# A nanobody on the surface of bacterial excisionase

The surface covered here is a loop with a short stretch of helix on either side. The loop offers small nonpolar side chains and exposed backbone, while the helices add a lysine, acidic residues and a tyrosine. The target is excisionase from Bacteria, and the binder is a nanobody, a single antibody domain that makes contact through three variable loops (CDR1, CDR2 and CDR3) and part of its framework. All structures and binding effects below are computed; none has been measured.

Target sequence: MTITYVKLGWVKAKIIEQHKGFTDDALNRMRQTGKIVEGVHWKKVRGVVVYNYEKLDEYFDNDGIAA

Starting nanobody: QVQLQESGGGLVQAGGSLRLSCAASGSISNINIMGWYRQAPGKEREFVAAIERNGITYYADSVKGRFTISRDNAKNTVYLQMNSLKPEDTAVYYCAVVDLGAGGRAYWGQGTQVTVSS

Modelled complex:
Amino acid sequence: MTITYVKLGWVKAKIIEQHKGFTDDALNRMRQTGKIVEGVHWKKVRGVVVYNYEKLDEYFDNDGIAA
Amino acid sequence: QVQLQESGGGLVQAGGSLRLSCAASGSISNINIMGWYRQAPGKEREFVAAIERNGITYYADSVKGRFTISRDNAKNTVYLQMNSLKPEDTAVYYCAVVDLGAGGRAYWGQGTQVTVSS
Repeated sequence: MTITYVKLGWVKAKIIEQHKGFTDDALNRMRQTGKIVEGVHWKKVRGVVVYNYEKLDEYFDNDGIAA
Repeated sequence: QVQLQESGGGLVQAGGSLRLSCAASGSISNINIMGWYRQAPGKEREFVAAIERNGITYYADSVKGRFTISRDNAKNTVYLQMNSLKPEDTAVYYCAVVDLGAGGRAYWGQGTQVTVSS
């Protein structure tokens, strides 16, 4: 039996808020100041901002900020 | 307390090449991501390319295949090789870095002008 970790991948801000507790406004400020990087942590898909869940985990783990 | 200095910009003919450099100095801890953005007059700043410490690269669709990002971790320097330049690549190019050792703070350069003439 093999156990494989399943990535959440690119998700909308609501999923980040539900799992990490960061509001859409907080995420927007992080994007505007360059703390989270387009292409790496977030991107636009047909005008909608989505976030790479695993990359945000990496950022927050090093920043030490709890949700 | 990290300072970024861009260089390598200038005037070039369409189809030409330029290589941008950006060196980080000061109180550097853990620069995980280095990247390039650009802004043309009257337009919003747009993402161009980024590179992680481990060498993984990311590109905007508009530059993919023409631009190559690289970094020298020992020198805390990021490079952007720009080939097959087009007039629409004309912009001020900004270097930016994220220092995870500084609480994930982002630092920005003052920009270097790239002008592509037809």

Numbering runs sequentially along each chain, not by an antibody scheme. In the starting model, the binder's Ile33 rests against the target's Val37, Phe47 covers Glu38 and Gly39, and Tyr58 covers Gly39 and Val40. The binder's Glu52 forms a salt bridge with the target's Lys55, though the target's Glu58, also negative, is close by. Each variant below is compared with the template, the best design so far.

## 1. N32I and L100T

What happens when CDR1 Asn32 becomes Ile and CDR3 Leu100 becomes Thr?

Result: This variant ranks lower, so the template stays. Asn32 only grazes the target's Glu58, but Leu100 sits against Tyr59 and Asn62. Neither replacement settles into a reliable modelled position. Thr is smaller and more polar than Leu, which may suit the Tyr59 contact less well, but the two substitutions are not separated.

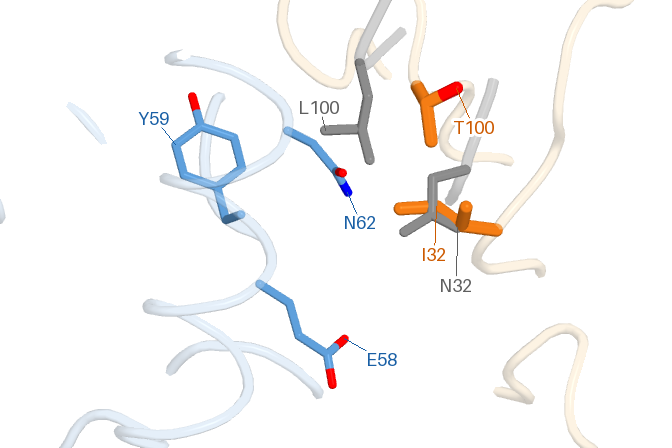
Close-up of N32I and L100T with target residues Glu58, Tyr59 and Asn62; the old side chains are gray, the new ones orange and the target's residues blue. The close-ups each come from a single predicted structure, whose polar contacts are dashed; a bond that most other predictions lack is treated as absent in the text.

## 2. Y58N and V98Y

How does the interface respond to Asn at CDR2 position 58 and Tyr at CDR3 position 98?

Result: The predicted effect is negative, and the template is unchanged. Tyr58 had covered the target's Gly39 and Val40, and Val98 had rested on Lys35. The model places neither new side chain with confidence. Asn is smaller than Tyr and has no aromatic ring, so cover over Gly39 and Val40 may be lost. The share owed to V98Y is unknown.

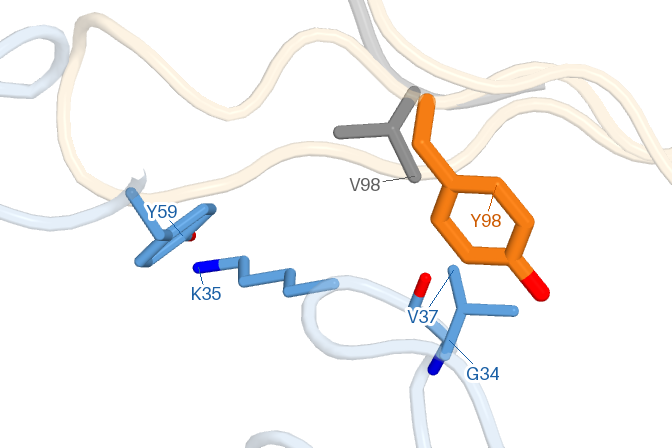
Close-up of V98Y, the variant laid onto the earlier design's pose, with target residues Gly34, Lys35, Val37 and Tyr59.

## 3. V98F and G101S

Does Phe at position 98 do better, paired with Ser for Gly101 in the same CDR3 loop?

Result: The variant comes out ahead in the prediction and becomes the template. Phe98 now sits on the target's Val37 instead of Lys35, while residue 101 has no steady contact before or after. Elsewhere, the side chain of the binder's Tyr37 hydrogen-bonds to the backbone of Glu38. Leu100 moves from Tyr59 and Asn62 to His41, and Gly104 loses its backbone hydrogen bond to Tyr59. Phe is larger than Val and lacks Tyr's polar hydroxyl, which may suit nonpolar Val37.

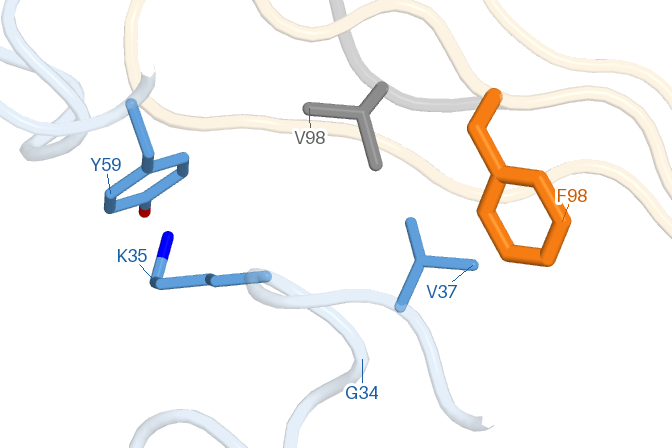
Close-up of V98F with target residues Gly34, Lys35, Val37 and Tyr59.

## 4. I33R and L100F

Can CDR1 position 33 take a charged Arg while Leu100 becomes Phe?

Result: Binding is predicted to diminish greatly, and the template is kept. Ile33 had been lying against the target's Val37 and Val40, and Leu100 against His41. Both contacts lose their reliable placement. A positive charge is a poor match for two valines, a likely contributor, although L100F changes at the same time.

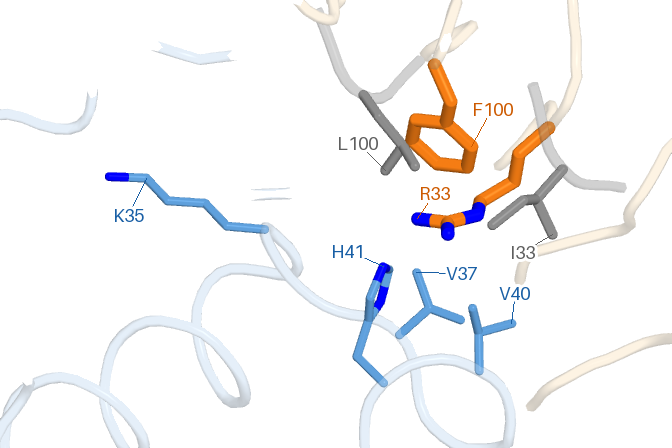
Close-up of I33R and L100F with target residues Lys35, Val37, Val40 and His41.

## 5. I31Y and G103L

What if CDR1 Ile31 becomes Tyr and CDR3 Gly103 becomes Leu?

Result: The modelled interaction gets stronger, and this variant is the new template. Ile31 had no steady contact; Tyr31 lies against the target's Tyr59, Asn62 and Asp63. Leu103 makes only a slight contact with Lys35. Tyr58 gains a hydrogen bond to Lys55 and Gly104 a backbone hydrogen bond to Lys35, while Leu100 leaves His41. An aromatic side chain with a hydroxyl plausibly suits the mixed surface around Tyr59, though the pair was tested only together.

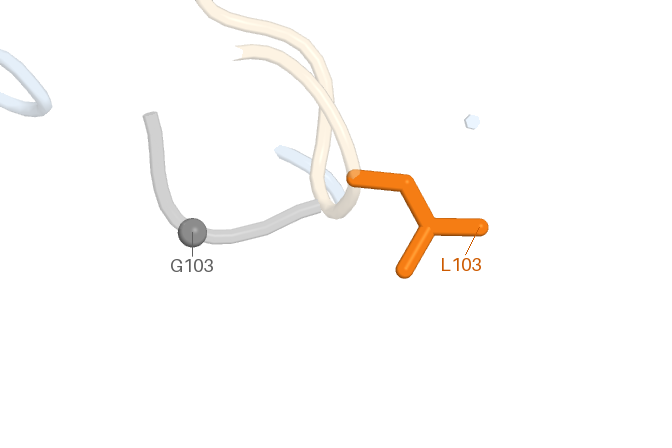
Close-up of G103L, the old binder laid onto the new pose, with no target residue close enough to be drawn.

## 6. Y58I and F98I

Can Ile stand in for the aromatic residues at positions 58 and 98?

Result: This variant ranks far lower; the template stands. Tyr58 had covered the target's Val40 and hydrogen-bonded to Lys55, and Phe98 had covered Val37. Neither Ile is placed reliably. Ile is nonpolar but not aromatic, and its side chain cannot form Tyr58's hydrogen bond, which may explain part of the drop.

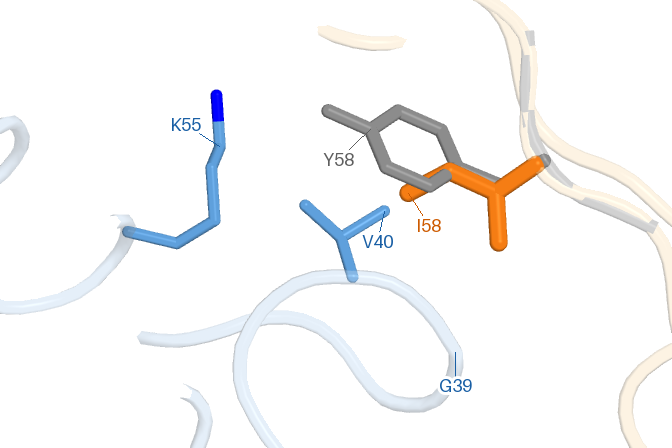
Close-up of Y58I, the variant laid onto the earlier design's pose, with target residues Gly39, Val40 and Lys55.

## 7. F98M and G104F

Is Met an adequate replacement for Phe98 when Gly104 also becomes Phe?

Result: The predicted effect is strongly negative, so the template does not change. Met98 still touches the target's Val37, and Leu100 now does too. Phe104 lies on Gly34 and Lys35 in place of Gly104's backbone hydrogen bond to Lys35, and Tyr58 loses its bond to Lys55. With so much contact retained, the size of the fall is not fully explained; Met's lack of an aromatic ring may matter.

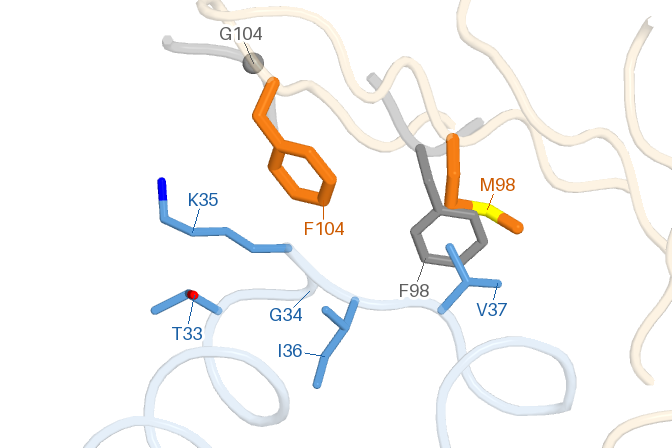
Close-up of F98M and G104F with target residues Thr33, Gly34, Lys35, Ile36 and Val37.

## 8. E52Y and F98V

What follows from replacing CDR2 Glu52 with Tyr and returning position 98 to Val?

Result: The variant comes out far behind in the prediction, and the template remains. Glu52 had its salt bridge with the target's Lys55, and Phe98 its contact with Val37. Neither new side chain has a dependable position. Tyr carries no negative charge to pair with Lys55, a probable part of the loss, though F98V may contribute as well.

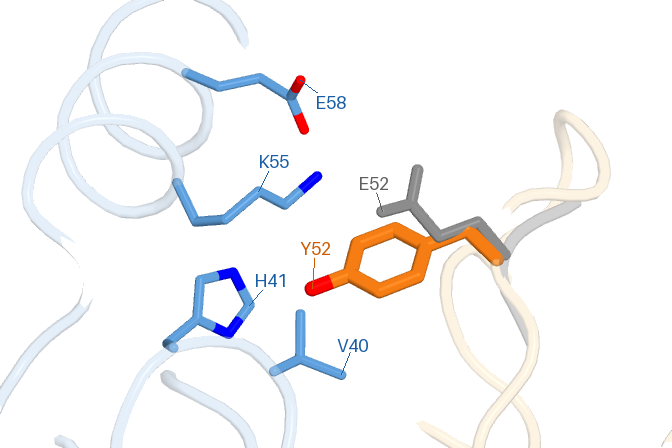
Close-up of E52Y, the variant laid onto the earlier design's pose, with target residues Val40, His41, Lys55 and Glu58.

## 9. L100F and S101Y

Do two larger aromatic residues at neighboring CDR3 positions help?

Result: The modelled interaction gets weaker, leaving the template in place. Phe100 does gain contact with the target's Val37, His41 and Tyr59, where Leu100 had only light touches. Tyr101 finds no steady partner. Leu103 gains a backbone hydrogen bond to Lys35, but Gly104 loses its own, and Tyr31 leaves Tyr59. The added bulk may be winning new contacts at the expense of old ones.

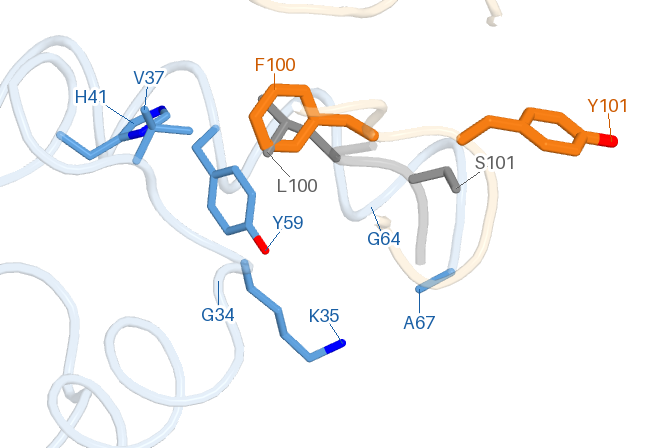
Close-up of L100F and S101Y with target residues Gly34, Lys35, Val37, His41, Tyr59, Gly64 and Ala67.

## 10. Y31D and Y58P

Can the tyrosines at positions 31 and 58 give way to Asp and Pro?

Result: Binding is predicted to diminish, and the template holds. The binder shifts on the target. Asp31 forms a salt bridge with Arg29 instead of meeting Tyr59, Asn62 and Asp63, while Pro58 lies on Glu17 and Thr23 instead of Val40 and Lys55. Ser101 gains a backbone hydrogen bond to Lys35. Both aromatic side chains are gone, which may be why the original placement is not kept.

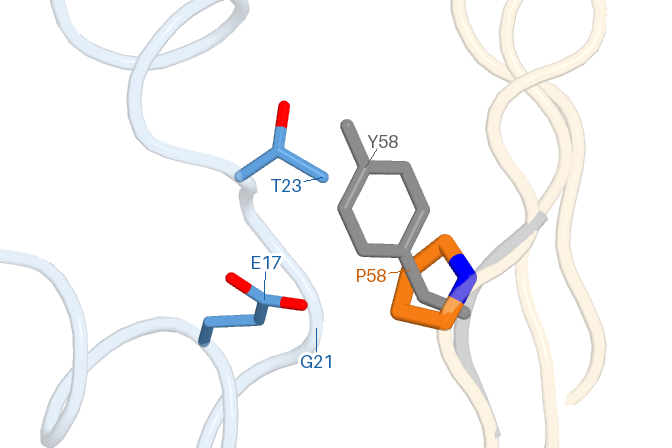
Close-up of Y58P, the old binder laid onto the new pose, with target residues Glu17, Gly21 and Thr23.

## 11. F98Q and S101G

How does a polar Gln fare at position 98, with residue 101 back to Gly?

Result: It ranks much lower, and the template is retained. Phe98 had rested on the target's Val37, and Ser101 had only light contact with Lys35 and Gly64. The model is not sure where either replacement goes. Gln's polar side chain is a poor partner for Val37, a reasonable inference for some of the loss.

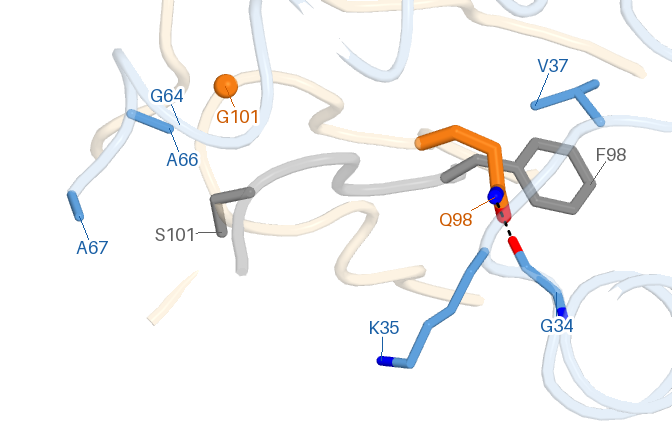
Close-up of F98Q and S101G with target residues Gly34, Lys35, Val37, Gly64, Ala66 and Ala67.

## 12. Y58E and G104R

Would charged residues at positions 58 and 104 find partners?

Result: One does, yet the predicted effect is negative and the template stays. Arg104 hydrogen-bonds to the target's Tyr59 and lies against it, replacing Gly104's backbone bond to Lys35. Glu58 merely brushes Gly39, without Tyr58's contacts to Val40 and Lys55. The binder shifts, and Tyr31 loses Tyr59. Arg is far bulkier than Gly and may be displacing its neighbors.

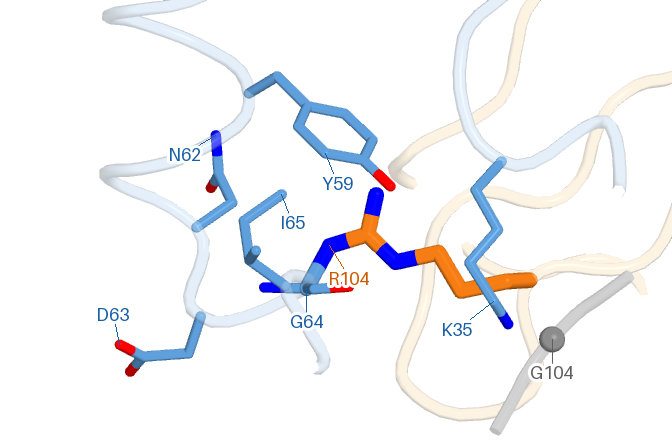
Close-up of G104R with target residues Lys35, Tyr59, Asn62, Asp63, Gly64 and Ile65.

## 13. F98L and A102P

Is Leu enough at position 98 when CDR3 Ala102 becomes Pro?

Result: The modelled interaction gets much weaker, so the template is not replaced. Leu98 keeps contact with the target's Val37. Ala102's backbone hydrogen bond to Lys35 is lost, and Pro102 has only faint contact with Lys35, Asp63 and Ala66. Leu is nonpolar but lacks Phe's aromatic ring, which could matter even where contact survives.

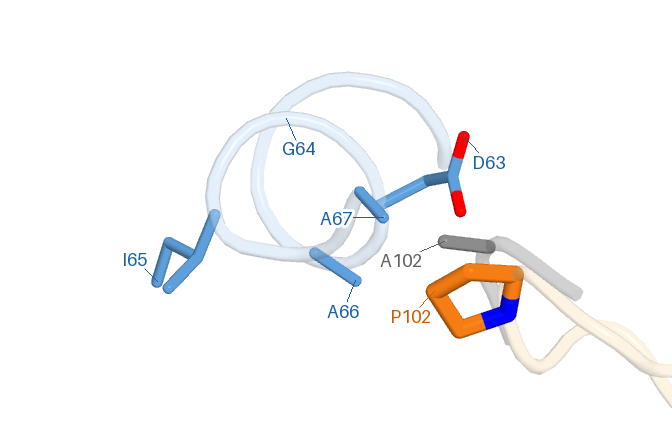
Close-up of A102P with target residues Asp63, Gly64, Ile65, Ala66 and Ala67.

## 14. Y31L and A102T

Can Leu replace Tyr31 while Ala102 becomes Thr?

Result: This variant falls behind in the prediction; the template is unchanged. Tyr31's contacts with the target's Tyr59, Asn62 and Asp63 shrink to a light touch on Gly64. The backbone hydrogen bond from residue 102 to Lys35 also disappears. Leu has neither an aromatic ring nor a hydroxyl, a plausible reason for its weaker hold here.

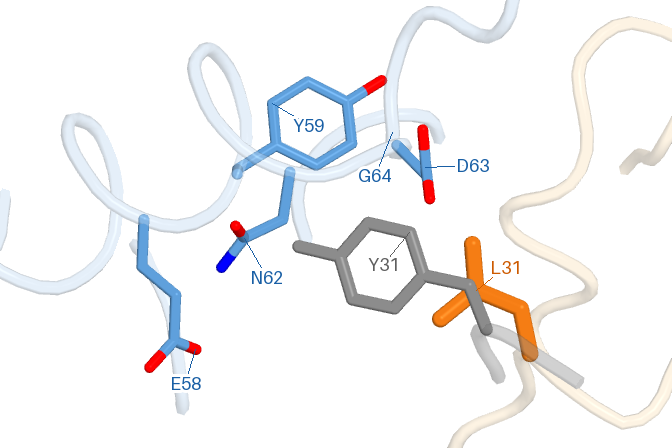
Close-up of Y31L with target residues Glu58, Tyr59, Asn62, Asp63 and Gly64.

## 15. E52D and L103Q

Does it matter that Asp is shorter than Glu at position 52, with Gln now at 103?

Result: The variant is predicted to bind less well, and the template remains. Asp52 has no steady contact, so the salt bridge with the target's Lys55 is gone, although Tyr58 now lies against that lysine. Gln103 touches Lys35 as lightly as Leu103 did. Asp has the same charge as Glu but may be too short to reach Lys55.

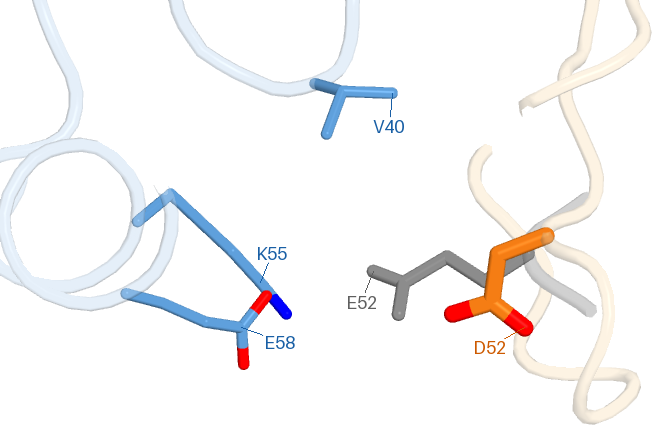
Close-up of E52D with target residues Val40, Lys55 and Glu58.

## 16. F98I and G104L

What does Ile at position 98 do alongside Leu at 104?

Result: The drop in predicted rank is large, and the template is kept. Phe98's contact with the target's Val37 and Gly104's backbone hydrogen bond to Lys35 both give way to uncertain placements. Leu adds bulk where Gly has no side chain, which may disturb this close-fitting loop. F98I could account for as much.

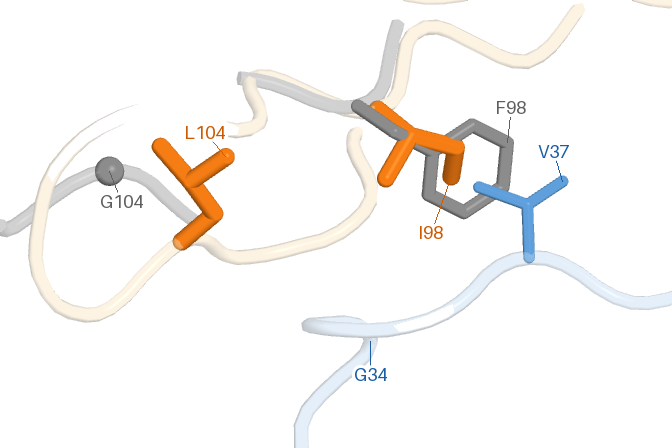
Close-up of F98I and G104L with target residues Gly34 and Val37.

## 17. Y58H and A106P

Can His serve at position 58, with Pro for Ala106 in CDR3?

Result: Binding is predicted to improve, and this variant becomes the template. His58 still covers the target's Val40 but gives up the hydrogen bond to Lys55. Pro106 rests on Gly34, where Ala106 had only light contact with Thr33 and Gly34. Pro offers more nonpolar surface than Ala, a possible source of the gain, but the pair is not separated.

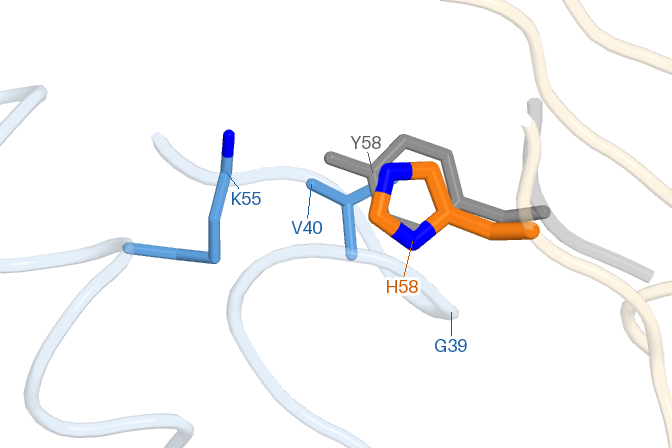
Close-up of Y58H with target residues Gly39, Val40 and Lys55.

## 18. L100P and G104Q

Will CDR3 accept Pro at position 100 and Gln at 104?

Result: The predicted effect is strongly negative; the template stands. Pro100 still touches the target's Tyr59, as Leu100 did. Gln104 has slight contact with Thr33 and Lys35 but no backbone hydrogen bond, and Tyr31 comes away from Tyr59. Gln puts a long polar side chain where Gly had none, which may upset the loop.

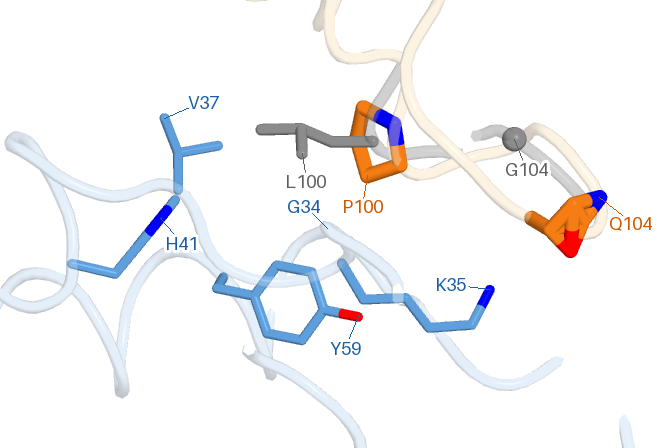
Close-up of L100P and G104Q with target residues Gly34, Lys35, Val37, His41 and Tyr59.

## 19. I56E and A102Y

Do a new negative charge in CDR2 and an aromatic residue at position 102 add anything?

Result: The variant ranks level with the template, which is therefore kept. Ile56 had no steady contact; Glu56 forms a salt bridge with the target's Lys55. Tyr102 lies on Ala67, where Ala102 had only brushed Lys35 and Asp63. Glu52 already pairs with Lys55, so a second negative charge may add little.

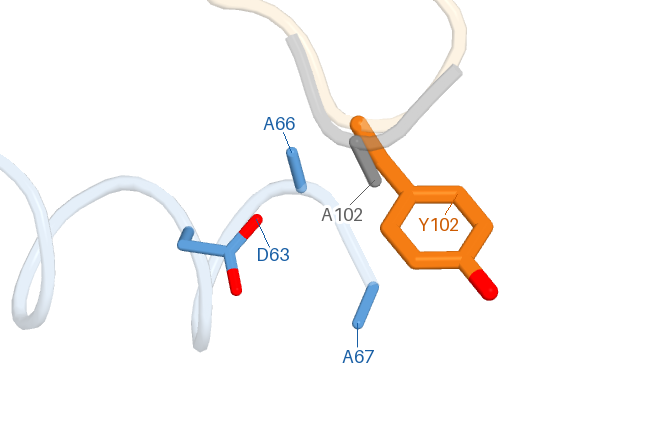
Close-up of A102Y with target residues Asp63, Ala66 and Ala67.

## The best design

The best design is the variant from section 17. It differs from the start by I31Y, Y58H, V98F, G101S, G103L and A106P, and it ranks far higher in the prediction. Its modelled interface is held with moderate confidence.

Final nanobody: QVQLQESGGGLVQAGGSLRLSCAASGSISNYNIMGWYRQAPGKEREFVAAIERNGITHYADSVKGRFTISRDNAKNTVYLQMNSLKPEDTAVYYCAVFDLSALGRPYWGQGTQVTVSS

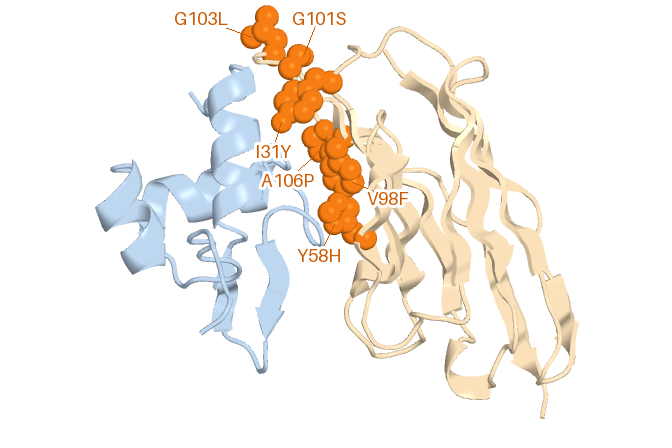
The whole final complex, with the target pale blue, the binder pale orange and the side chains that differ from the start shown as orange spheres.

## What this target wants from a binder

The predictions favor Phe at position 98, against the target's Val37. Every later replacement there ranks far lower, including Leu and Met, which keep the contact, but each was paired with another substitution. Position 33 calls for a nonpolar side chain facing Val37 and Val40; the only alternative tried, Arg, fares badly in company with L100F.

At position 52, Glu is favored for its salt bridge with Lys55. Tyr lacks the charge, and Asp loses the contact. Tyr suits position 31, beside Tyr59 and Asn62, better than Asp or Leu in the pairs tried. Position 58 favors an aromatic residue over Val40: Tyr and then His are carried forward, while Asn, Ile, Pro and Glu all appear in lower-ranked variants.

In CDR3, Leu100 is best left alone, since Thr, Phe and Pro bring no gain. Gly104 is best kept too: its backbone hydrogen-bonds to Lys35, and Phe, Arg, Leu and Gln all accompany losses. Pro106, resting on Gly34, arrives with an improvement it shares with His58. The main things to avoid are charge or polarity facing the valines, loss of the negative charge near Lys55, and bulk at position 104. A new contact is not enough by itself, because several variants gain one and still rank lower.